The starting design is a 64-residue minibinder that lays two helices against a tetratricopeptide repeat protein from Acetobacteraceae, possibly a single domain of it. Nothing here was measured: structures and binding effects are all computed predictions.

Target: MNYQLSPYHRHFLFPTWIRRIRARKIIRLANQARDARQWSLATENFHEALKQVPHRYDLWVQYGHALKESGLIIDAELSYRIALHGNPECADTYLQLGHVLKLQNRLAEAKAAYQEASRLDPNLSKNI

Starting design: MSEEEEKRRREIYDALLKALEKLMKEAKEKDEDDPHSGEIDELLAILIEFMLDNMFKMRKEEKK

Folding the sequences together gives this model.
Amino acid sequence: MNYQLSPYHRHFLFPTWIRRIRARKIIRLANQARDARQWSLATENFHEALKQVPHRYDLWVQYGHALKESGLIIDAELSYRIALHGNPECADTYLQLGHVLKLQNRLAEAKAAYQEASRLDPNLSKNI
Amino acid sequence: MSEEEEKRRREIYDALLKALEKLMKEAKEKDEDDPHSGEIDELLAILIEFMLDNMFKMRKEEKK
């Protein structure tokens, strides 16, 4: 493999503007499915959008939400952890990670994730 | 999906998550002035796409 080339070599073959155009419509469909609580459809559309724009870490958070609502808890955990790679200081994502870890009965890890969320945004425990 | 299939999925995801966490830790330990930080981001992008493809493939096999 020649990934030692210029740092901007990508494994995606289409030009970036074409991928952005394709992703825009798919993201709209994903958001509409999410808002309509059609979680299976939302996961499919977020998945297809992320194939085009995998660096959109905000979409990995939304994908995690749709996966969690679809009962795919382990997949949701993976999606949230990927989102944290791109935005490691997002308190809300740590909160969501804590939730899915709790659903897996991984209480010590959930507590650690909740503590990190509170460290990043102290108002999460006080808001409401 | 059977409990056996769910256990295999969890094992695969645990291995991928461990690889991701290791790469994230290495990226964090390499300061922003490290000339290799961009290469670590590229490796993470490749791993992420592989994980995405794996998640999609397993979901299709699970379809009722």

On binder helix 1, Y13, L17, L20 and M24 follow the target helix bearing I74, L78, R81, I82 and H85, and Y13 hydrogen-bonds to target D75. On helix 2, L52 nestles among target H47, L50, K51, W60 and Y63, flanked by binder I48, M55 and F56. Each mutant is made from the parent, the best design so far, and compared with it.

## Mutant 1

Problem: What does L17K/E21W do to helix 1?

Solution: It comes out behind in the prediction. Binder L17 lies against target L78 and R81, while E21 only grazes R81. The mutant cannot be placed reliably, but lysine may be a poor neighbor for a leucine and a positive arginine.

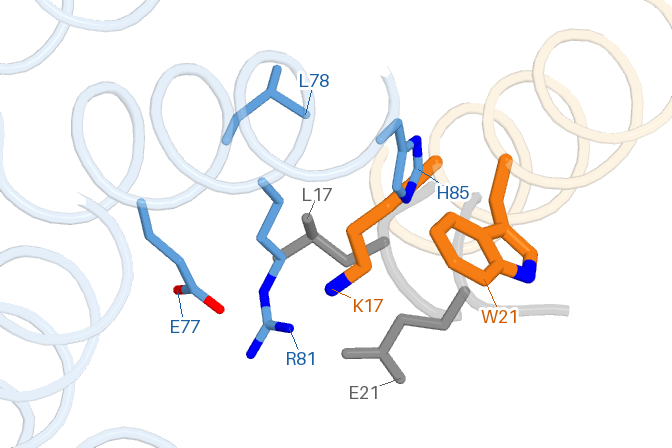
L17K/E21W near target L78, R81 and H85, with old side chains gray, new ones orange and target residues blue. Dashes in these pictures mark polar contacts in a single prediction; the discussion ignores those that don't recur across predictions.

## Mutant 2

Problem: How does helix 2 take E49S/F56L?

Solution: Predicted binding is about unchanged. Binder E49 hydrogen-bonds to target H11, whereas the shorter serine only brushes target F12. L56 keeps phenylalanine's contact with target H47. Neither that hydrogen bond nor the ring seems essential here, and the parent stays.

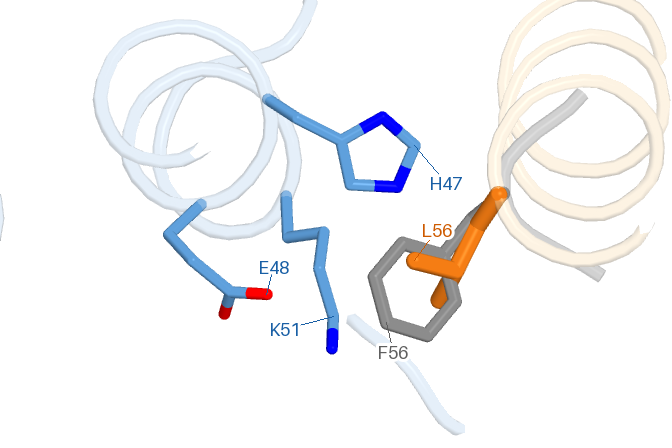
F56L beside target H47, E48 and K51.

## Mutant 3

Problem: What follows from adding aromatic rings with M51F/L52Y/E62F?

Solution: The mutant comes out roughly level in the prediction, so the parent stays. Binder M51 touches target L78, L52 fills the site around target W60, and E62 skims target L72. The mutant's position is uncertain, so the tie does not show that the rings fit.

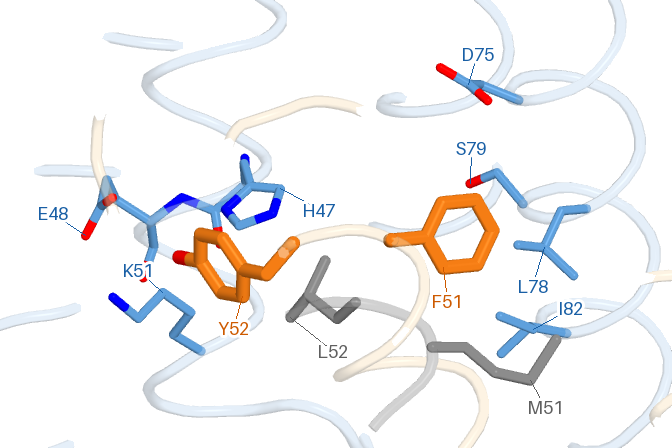
M51F/L52Y laid onto the parent's pose, near target H47, K51, L78 and I82.

## Mutant 4

Problem: Where does R9N/L52I/F56V leave the design?

Solution: It is predicted to diminish binding, and yields no dependable model. In the parent, R9 has only glancing contact with the target, while L52 and F56 both meet target H47. Isoleucine and valine branch close to the backbone and may fit there less well, though no substitution is tested alone.

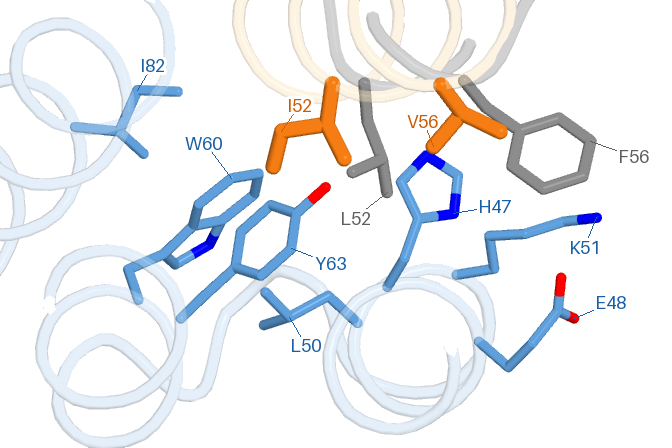
L52I/F56V laid onto the parent's pose, near target H47, L50, W60 and Y63.

## Mutant 5

Problem: What is the effect of E6K/D41H/I48L?

Solution: This mutant comes out far ahead in the prediction and becomes the parent. Binder K6 reaches target I74, where glutamate had no lasting contact. H41 meets target Y8, whereas aspartate only grazed target H85. Position 48 shifts from target W60 and I82 toward P54, and binder L20 gains target H85. The broader contact may explain the gain, but the credit cannot be divided.

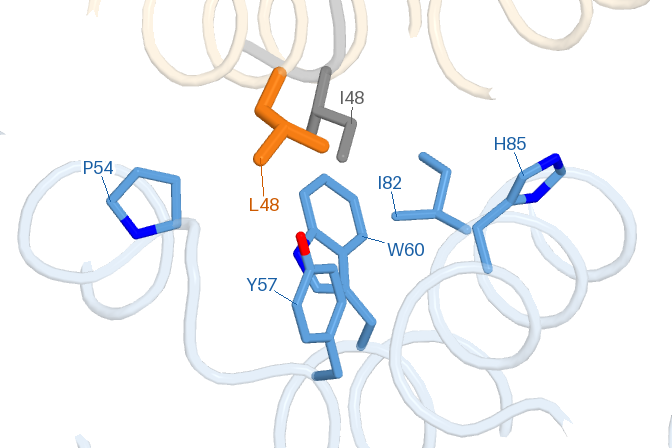
I48L among target P54, Y57, W60 and I82.

## Mutant 6

Problem: How does L44V/L48N/F56P compare?

Solution: It is predicted to diminish binding sharply. Binder position 44 stays at the fringe of target Y57. N48 replaces leucine's nonpolar contact with hydrogen bonds to target Y57 and the P54 backbone. P56 leaves target H47 for L67, L72 and D75, with a backbone hydrogen bond to Y63, and binder R59 loses target L72. Proline plausibly distorts helix 2, at a cost the new bonds do not repay.

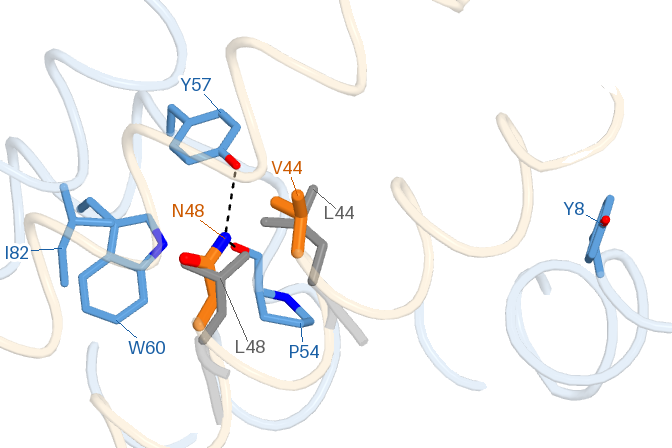
L48N/L44V near target P54, Y57 and W60.

## Mutant 7

Problem: What happens with R10K/E21P/I46T?

Solution: The prediction puts it far behind. In the parent, binder R10, E21 and I46 touch target I74, H85 and H11, respectively. The mutant has no trustworthy placement. Proline, lacking the backbone NH that a helix needs, is a likely but unproven cause.

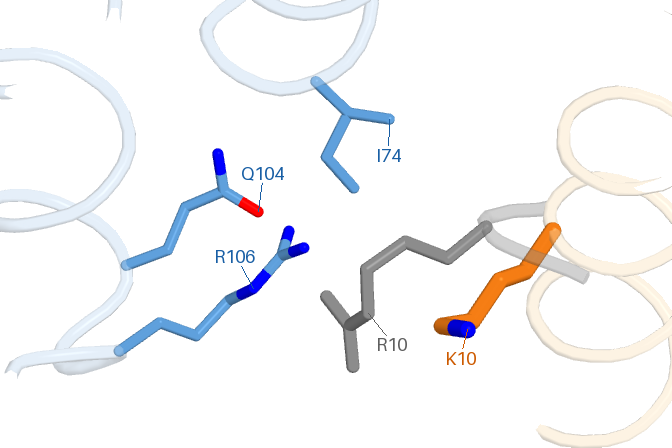
R10K near target I74, Q104 and R106.

## Mutant 8

Problem: How does R9Y/L17H fare?

Solution: A large drop in binding is predicted. Binder R9 now touches target I74 and forms a salt bridge with D75, which neutral tyrosine cannot do. Histidine also puts a polar ring where L17 covers target L78. Either could matter, and the mutant's contacts are unresolved.

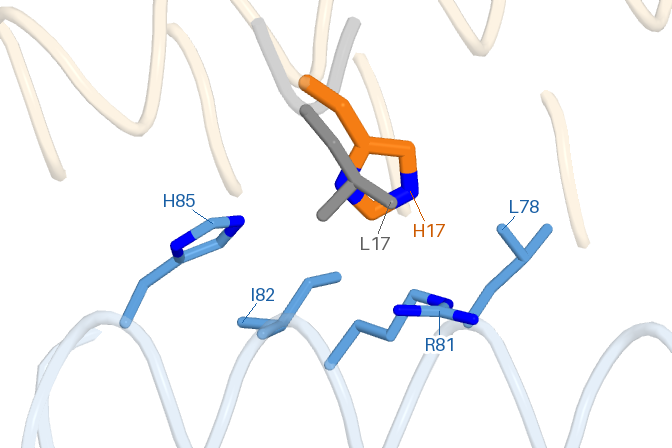
L17H beside target L78, R81, I82 and H85.

## Mutant 9

Problem: What about L17H/E42L/A45P?

Solution: It falls far behind in the prediction. Binder H17 keeps target R81 and hydrogen-bonds to H85, but loses L78. L42 gives up glutamate's contact with target H11, and P45, like alanine, makes no lasting contact. Binder F56 does gain target T43 and E44. Lost hydrophobic contact and a proline within helix 2 could each contribute to the decline.

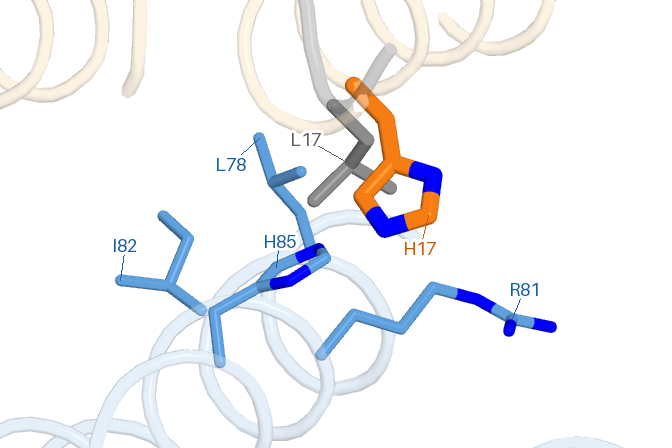
L17H with target L78, R81 and H85.

## Mutant 10

Problem: What does R9Y/M51H bring?

Solution: It is predicted to diminish binding greatly. The binder gives up R9's salt bridge to target D75, and polar histidine replaces the methionine against target I82. Both seem poor chemical matches, although the mutant's model is too uncertain to confirm it.

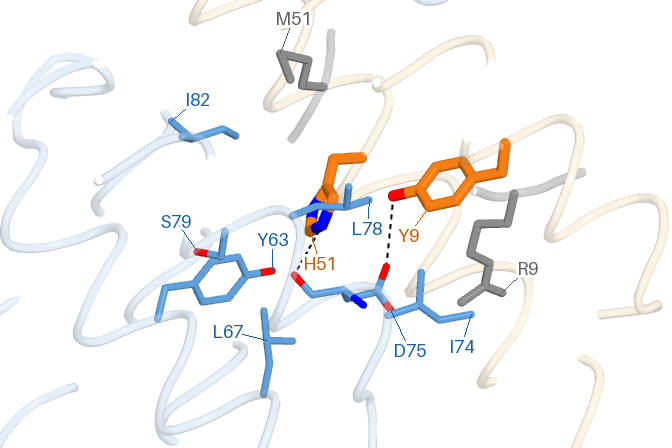
M51H/R9Y near target I74, D75, L78 and I82.

## Mutant 11

Problem: Which way does L44F/A45Q/F56T move the prediction?

Solution: The mutant comes out far behind. Binder F44, like leucine, only skims target Y57, and Q45 brushes target P54 and H55 where alanine had no lasting contact. T56 hydrogen-bonds to target H47 instead of lying against it. Since leucine was tolerated at 56, the loss may reflect a need for nonpolar bulk there.

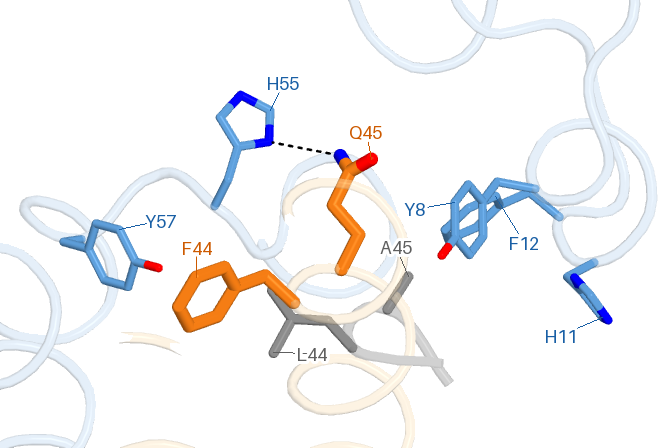
A45Q/L44F near target Y8, H55 and Y57.

## Mutant 12

Problem: What comes of D14S/E49R?

Solution: It is predicted to boost binding and becomes the parent. Binder position 14 has no lasting contact either way. E49 by now only grazes target H11, whereas the longer arginine lies against target P54 and hydrogen-bonds to the K51 backbone. These gains seem to outweigh the nearby positive charge of target R19 and the loss of binder L52's backbone hydrogen bond to target H47. S14 may also contribute indirectly.

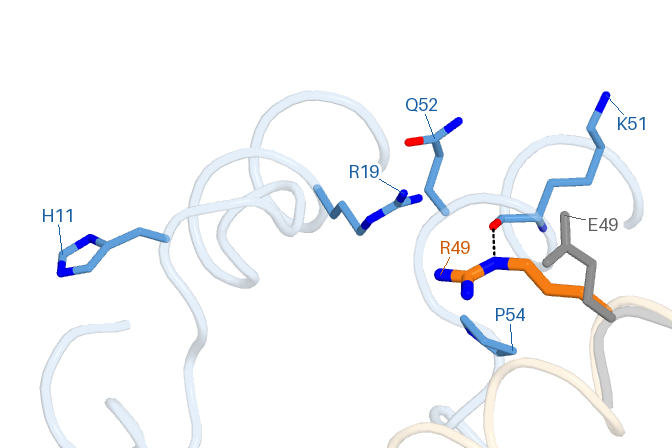
E49R among target H11, R19, K51 and P54.

## Mutant 13

Problem: How does the design respond to K6R/L52H/R59N?

Solution: Predicted binding falls steeply, and no reliable placement emerges. In the parent, K6 touches target I74, R59 touches target L72, and L52 sits against target L50, W60 and Y63. Histidine may suit that largely hydrophobic site poorly, but its effect is not isolated.

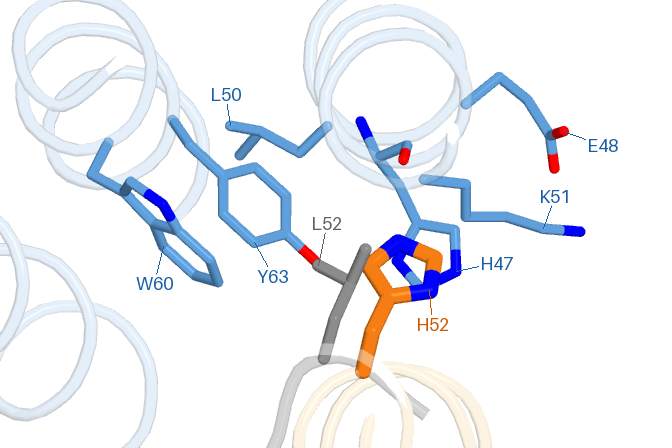
L52H laid onto the parent's pose, near target H47, L50, W60 and Y63.

## Mutant 14

Problem: What does E32S/P35H do in the binder's loop?

Solution: The prediction hardly moves, and the parent stays. Neither position holds a contact with the target before or after, which fits the unchanged result.

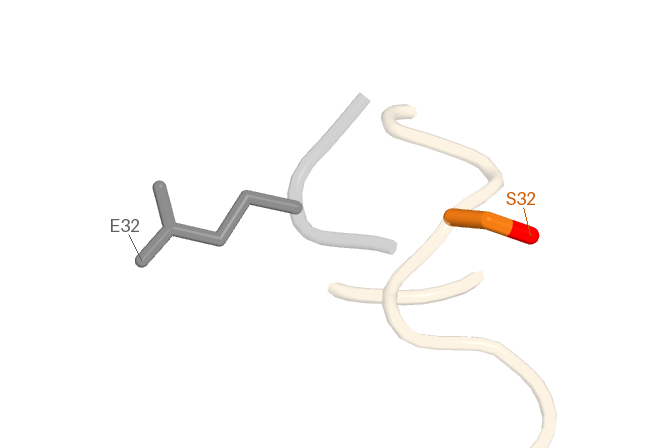
E32S, with the parent laid onto the mutant's pose and no target residue close enough to draw.

## Mutant 15

Problem: What is the outcome of M24V/R59F?

Solution: It comes out ahead in the prediction and is carried forward. Binder V24 keeps target H85 but loses Y57, as does binder L48. Where R59 touched only target L72, phenylalanine also spreads over S40, T43 and E44, and binder K63 gains a salt bridge to target E44. The ring's wider coverage is the likeliest source of the gain.

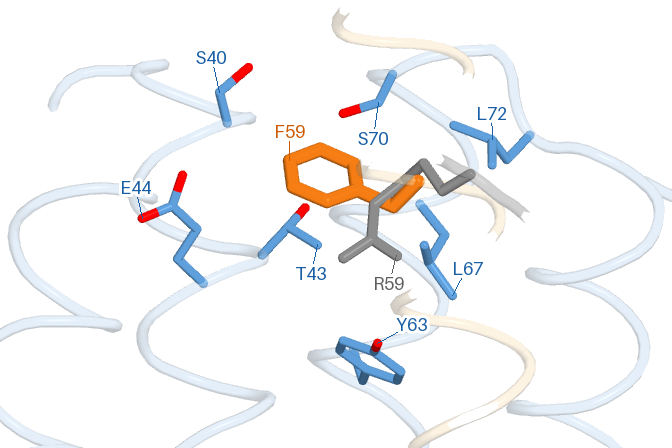
R59F among target S40, T43, E44 and L72.

## Mutant 16

Problem: What does F56I/F59R do?

Solution: It is predicted to diminish binding. Binder I56 keeps target H47 but loses E44, and R59 retreats to target L72 alone. Binder E62 loses target L72, and the K63 salt bridge disappears. This supports the value of F59, though F56I may share the blame.

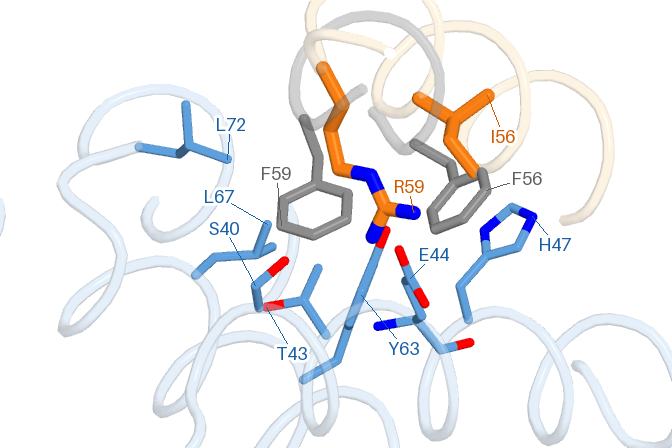
F59R/F56I near target T43, E44, H47 and L72.

## What the target wants

The best design is mutant 15, carrying E6K/D14S/M24V/D41H/I48L/E49R/R59F. It comes out far ahead of the start in the prediction, with a confidently modelled interface.

Final design: MSEEEKKRRREIYSALLKALEKLVKEAKEKDEDDPHSGEIHELLAILLRFMLDNMFKMFKEEKK

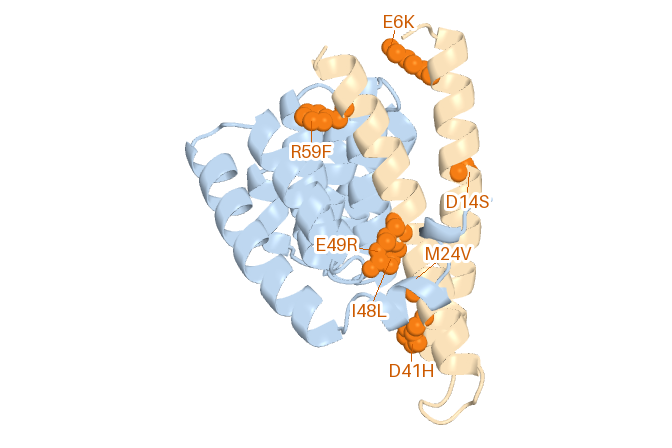
The final complex, with the target pale blue, the binder pale orange and side chains that differ from the start as orange spheres.

The predictions favor a hydrophobic core: binder Y13, L17, L20 and M51 along target I74, L78 and I82, with L48, L52 and M55 around target W60. Binder position 56 seems to need a sizable nonpolar side chain against target H47, and 59 favors an aromatic ring between target T43 and L72.

At the edges, they favor long, positive side chains on the binder: K6 against target I74, R9 paired with target D75, R49 reaching the target K51 backbone, and K63 paired with target E44.

The predictions disfavor mutants that put proline within a helix, remove R9, or place lysine, histidine, asparagine or threonine at the core positions tried, even when a hydrogen bond is gained. Because substitutions always came in groups, these preferences remain inferences.